Client: The target is Activator of Hsp90 ATPase homologue 1/2-like C-terminal domain-containing protein, from Carnobacteriaceae.

Target sequence: MLAEIKRSNDETVAEFHRDFPYPIEEVWTMLTDNDHLVKWFSELKIQELTEGGKLLFDMGNGSYEEMTITEVKIPTVWEFTWDENLIRFNLSENAEGTHLVLKEYMKEVTEHTARDIAGWHVCLDVISLLLANKTIENRQDKWEKVYPEYKKQLTK

Starting minibinder: MSEEERRRELRREFRRRMLPLPGRPGHLLRVFGIGRYVALSEEERRIVREVFLEVREEVEEERRRR

Consultant: All structures and outcomes here are computed predictions, not measurements.

Client: The first candidate is R36D, in the binder's second helix. How does it fare?

Consultant: Arg36 lies against the target's Arg115, pairing two positive charges. The candidate outperforms the starting design in silico, and the change is kept. Asp36 forms a salt bridge with Arg115 and touches target Trp143, so trading repulsion for attraction probably explains the gain.

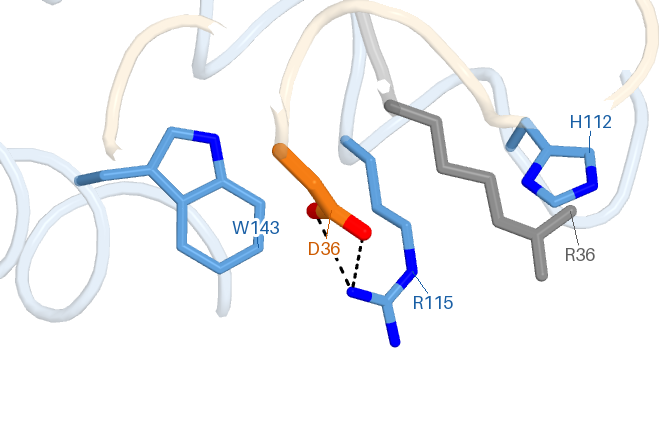
R36D, with the old side chain gray, the new one orange, and target His112, Arg115 and Trp143 blue. In every panel, a dashed line is a polar contact in that particular model; the text goes by what most predictions agree on, which may be fewer bonds.

Client: What about R49G, in the third helix?

Consultant: Arg49 pairs with target Glu43 and rests on target Met59, hydrogen bonding to its backbone. In silico, glycine underperforms the best design so far by a wide margin. No reliable binding arrangement emerges, perhaps because glycine both removes those contacts and loosens the helix.

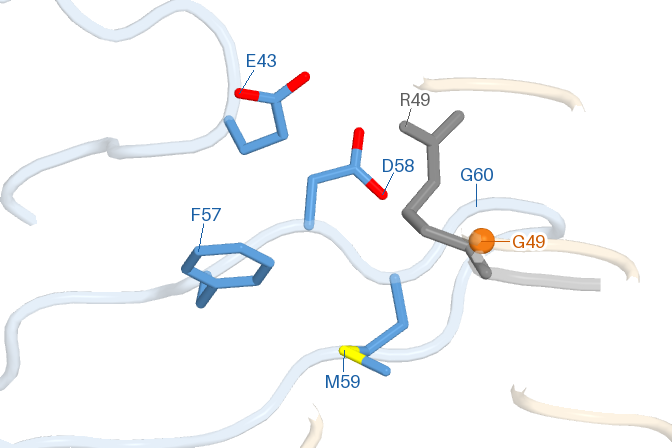
R49G beside target Glu43, Phe57 and Met59.

Client: And H27T, in the binder's loop?

Consultant: His27 touches the target's Glu65 and Asp83. This candidate greatly outperforms the best design so far in silico and replaces it. Thr27 touches only Glu65, but backbone hydrogen bonds appear from binder Leu28 and Leu29 to Glu65, and from binder Ile34 to target Asp116. The smaller, branched side chain may let the loop settle better, although binder Arg56 loses its salt bridge to Glu65.

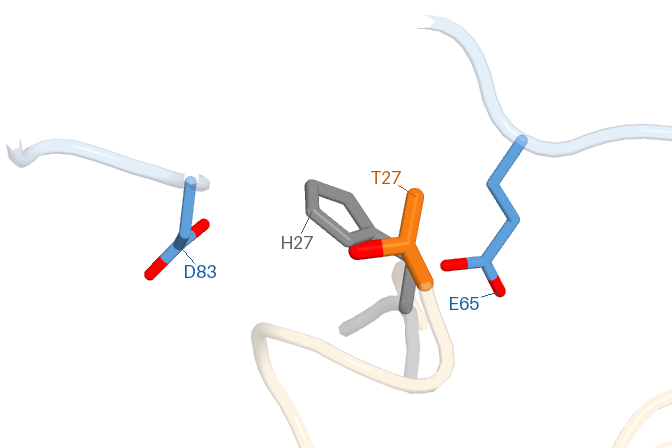
H27T with target Glu65 and Asp83.

Client: What happens with G35A, in the second helix?

Consultant: Gly35 makes backbone hydrogen bonds to target Asp116 and Trp143. Alanine underperforms severely in silico, leaving the binder's placement uncertain. The backbone probably approaches the target too closely here to leave room for even a methyl group.

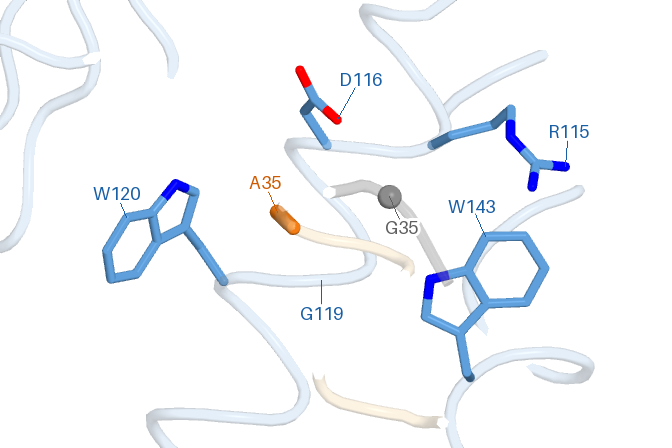
G35A laid onto the earlier design's pose, near target Asp116, Gly119 and Trp143.

Client: How does R45L do, in the third helix?

Consultant: Arg45 hydrogen bonds to target Ser42 and forms a salt bridge with Glu43, though it sits near the target's positive Arg139. The candidate underperforms heavily in silico, with no dependable model of the complex. Leucine can make neither polar interaction, which likely outweighs any relief from repulsion.

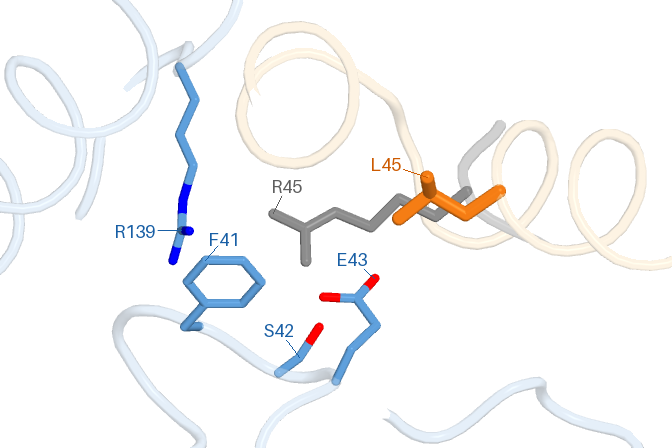
R45L among target Ser42, Glu43 and Arg139.

Client: And R17K, in the first helix?

Consultant: Arg17 leans on target His112 and hydrogen bonds to it. The result is about level in silico, so arginine stays. Lys17 retains both interactions and adds a salt bridge to target Glu111. Either long, positive side chain seems adequate, and the extra contact brings no evident gain.

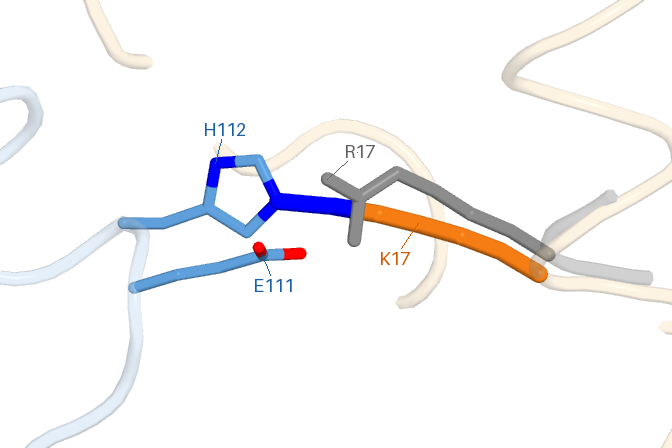
R17K facing target Glu111 and His112.

Client: Back in the second helix, what does D36V do?

Consultant: Asp36 has its salt bridge to target Arg115 and its contact with Trp143. Valine underperforms it in silico. Val36 touches both residues but has no charge, suggesting that the attraction itself matters, beyond simply removing the original arginine.

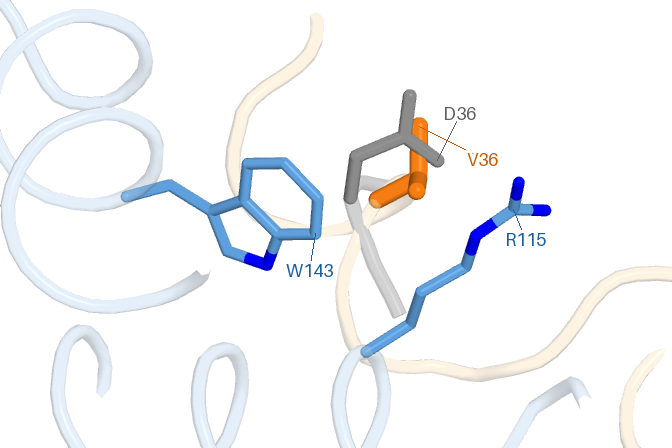
D36V next to target Arg115 and Trp143.

Client: What about R16Y, in the first helix?

Consultant: Arg16 forms a salt bridge with target Glu111. In silico, this candidate underperforms the best design so far. Tyr16 finds no lasting partner, and binder Leu29 and Gly35 each lose a backbone hydrogen bond to the target. The charge pair may help position the wider interface.

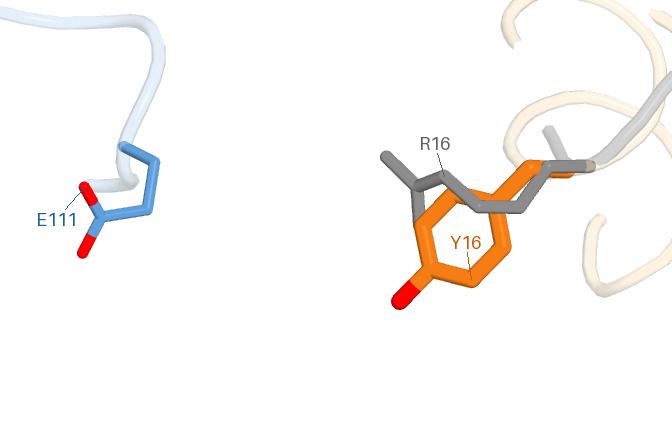
R16Y and target Glu111.

Client: How does D36R fare against the best design so far?

Consultant: It replaces the aspartate that pairs with target Arg115 and touches Trp143, and it underperforms in silico. Arg36 only grazes Arg115, and binder Ile34 loses its backbone hydrogen bond to target Asp116. Aspartate comes out ahead of both arginine and valine, consistent with a preference for negative charge.

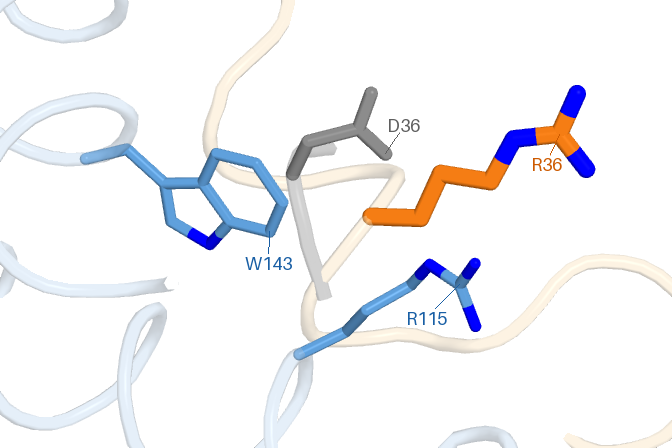
D36R with target Arg115 and Trp143.

Client: And G35T, one position earlier?

Consultant: Gly35 bonds through its backbone to target Asp116 and Trp143. Threonine underperforms by a large margin in silico. It presses against target Arg115 and Asp116 without those hydrogen bonds, while neighboring binder Ile34 loses contacts with target Asp116 and Trp120. As with alanine, a side chain seems to obstruct a close approach.

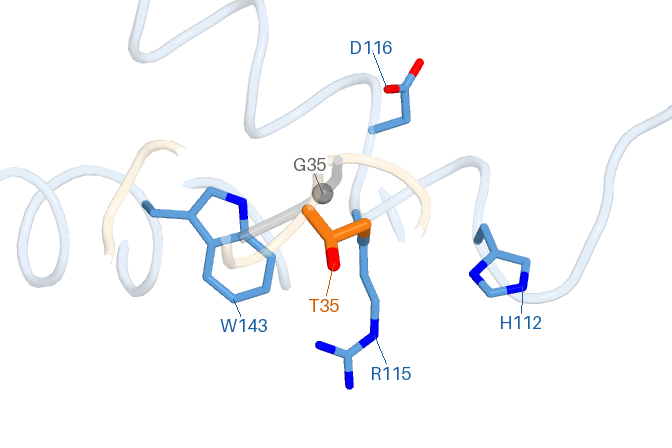
G35T near target Arg115, Asp116 and Trp143.

Client: What comes of V38W, further along that helix?

Consultant: Val38 nestles against target Phe41, Gly119 and Cys123. The candidate strongly underperforms in silico. Trp38 keeps those partners and reaches target Trp143, but binder Ile34 loses touch with target Phe41 and Trp120. The bulky ring probably displaces its neighbors at a site better sized for valine.

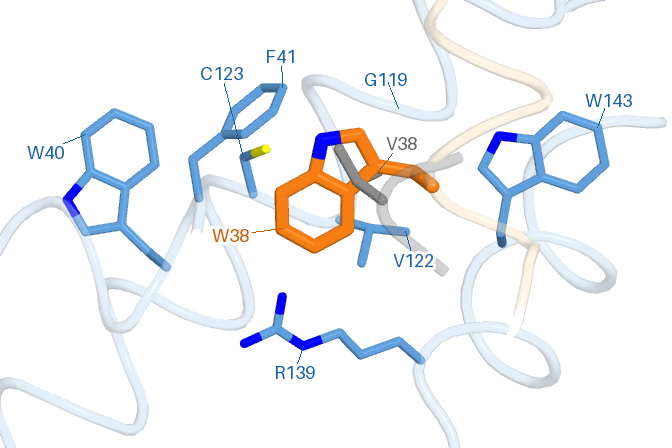
V38W among target Phe41, Gly119, Cys123 and Trp143.

Client: How about R45K, in the third helix?

Consultant: Arg45 engages both Ser42 and Glu43 on the target. Lysine underperforms in silico, though less drastically than leucine. It preserves the Glu43 salt bridge but loses the Ser42 hydrogen bond. Charge seems to do part of the job, with arginine's broader hydrogen-bonding group supplying more.

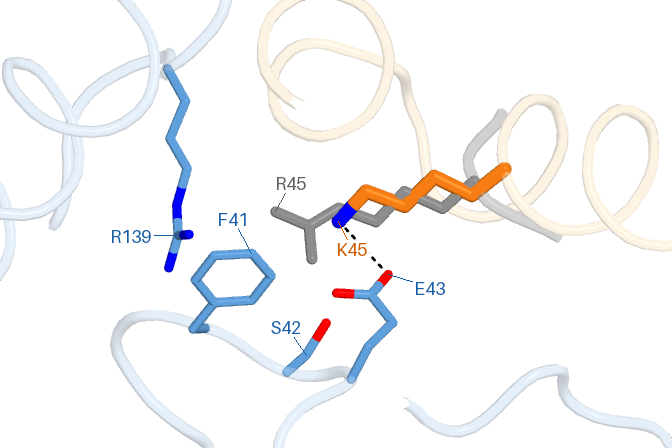
R45K beside target Ser42, Glu43 and Arg139.

Client: What does Y37K do, in the second helix?

Consultant: Tyr37 lies against target Phe57 and Glu43 and hydrogen bonds to the latter. In silico the change underperforms sharply, and the binder cannot be placed with confidence. Lysine could in principle pair with glutamate, but it probably cannot replace the aromatic packing.

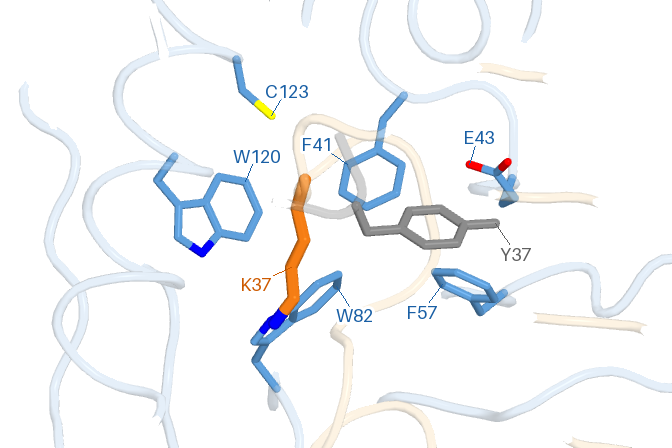
Y37K laid onto the earlier design's pose, with target Phe41, Glu43 and Phe57.

Client: And G33D, in the loop just before that helix?

Consultant: Gly33 only brushes target Asp116. Aspartate outperforms it in silico, and the change is carried forward. Asp33 hydrogen bonds to target His112 and sits against Arg115, while binder Arg17 gives up its His112 contacts. An acidic side chain plausibly suits this spot, with a hydrogen-bond donor and a positive charge nearby.

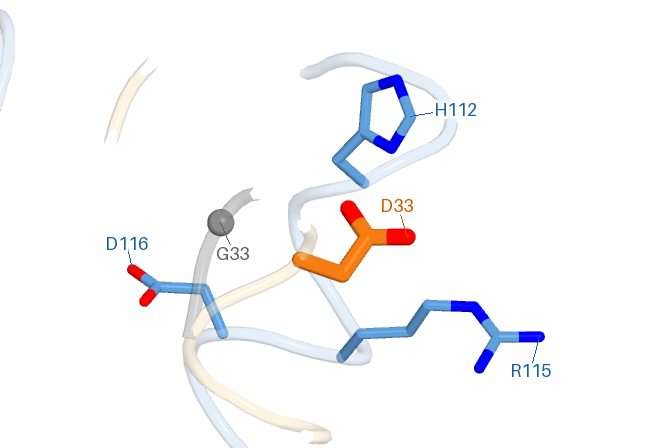
G33D facing target His112, Arg115 and Asp116.

Client: How does Y37W compare?

Consultant: In the best design so far, Tyr37 contacts target Phe41, Glu43 and Phe57, with a hydrogen bond to Glu43. Tryptophan underperforms greatly in silico. It makes the same contacts, so they do not explain the result. Binder Arg30 loses packing against target Asp83 and Glu84, which may reflect a shift caused by the larger ring.

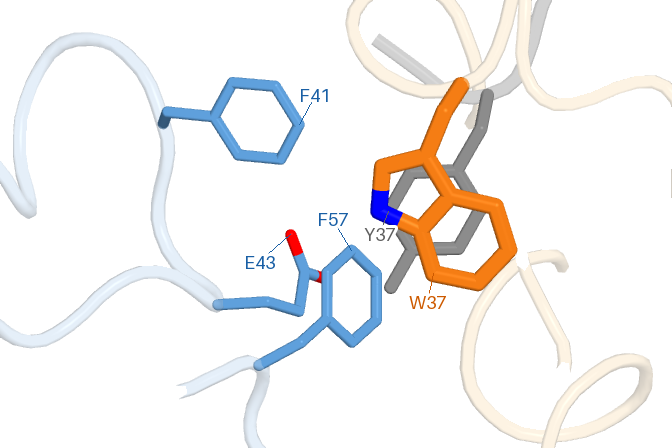
Y37W with target Phe41, Glu43 and Phe57.

Client: What about I34L, at the start of the second helix?

Consultant: Ile34 rests on target Phe57 and Trp82. This candidate underperforms in silico. Leu34 keeps Trp82 and adds target Phe41, Asp116, Gly119 and Trp120, but leaves Phe57, and binder Asp36 loses contact with target Trp143. Isoleucine's shape may fit better, although the contacts give no clear reason.

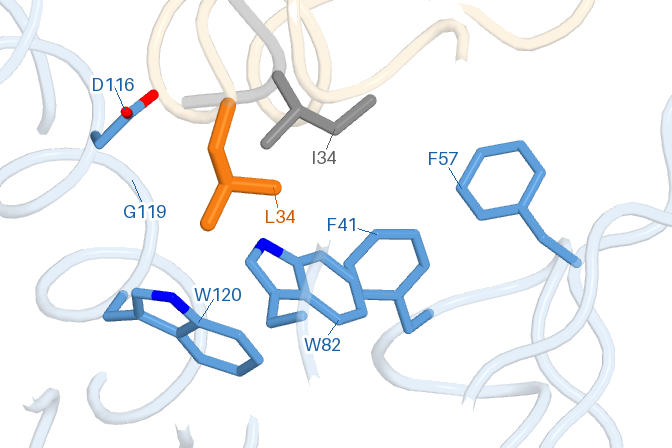
I34L among target Phe41, Phe57, Trp82 and Trp120.

Client: Which design is best overall?

Consultant: The one carrying R36D, H27T and G33D. It far outperforms the starting design in silico, and its interface is predicted with confidence.

Final sequence: MSEEERRRELRREFRRRMLPLPGRPGTLLRVFDIGDYVALSEEERRIVREVFLEVREEVEEERRRR

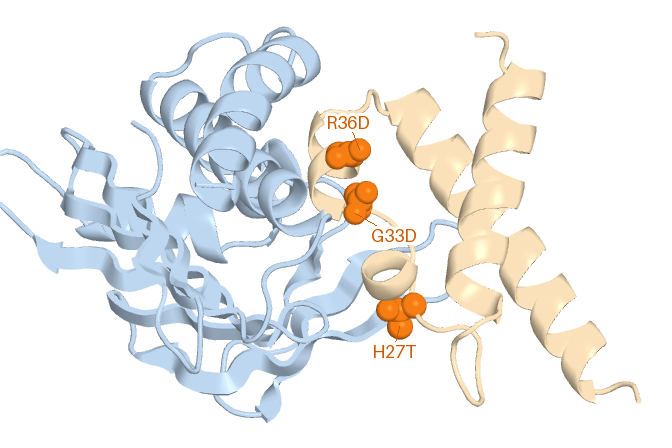
The whole final complex, with the target pale blue, the binder pale orange, and the side chains changed by H27T, G33D and R36D as orange spheres.

Client: So what does this target want from a binder?

Consultant: The predictions favor aspartates at binder positions 33 and 36, facing the target's His112 and Arg115 patch. Around them, the second helix does best with Ile34, Tyr37 and Val38 against the target's aromatic Phe41, Phe57 and Trp82, and with Gly35 allowing a close backbone approach.

In the binder's loop, threonine is favored over histidine at 27, beside target Glu65. Binder Leu28 and Leu29 supply modelled hydrophobic contacts, and Arg30 pairs with target Asp83 and Glu84, though no candidate tests those positions. Arginine is favored at binder positions 45 and 49, around target Glu43, and at 16, while 17 tolerates lysine.

The predictions argue against adding a side chain at 35, putting tryptophan at 37 or 38, using lysine at 37 or leucine at 34, and giving up the charge pairs at 16, 36, 45 and 49. They appear to favor matched charge and snug fit over simply touching more of the target.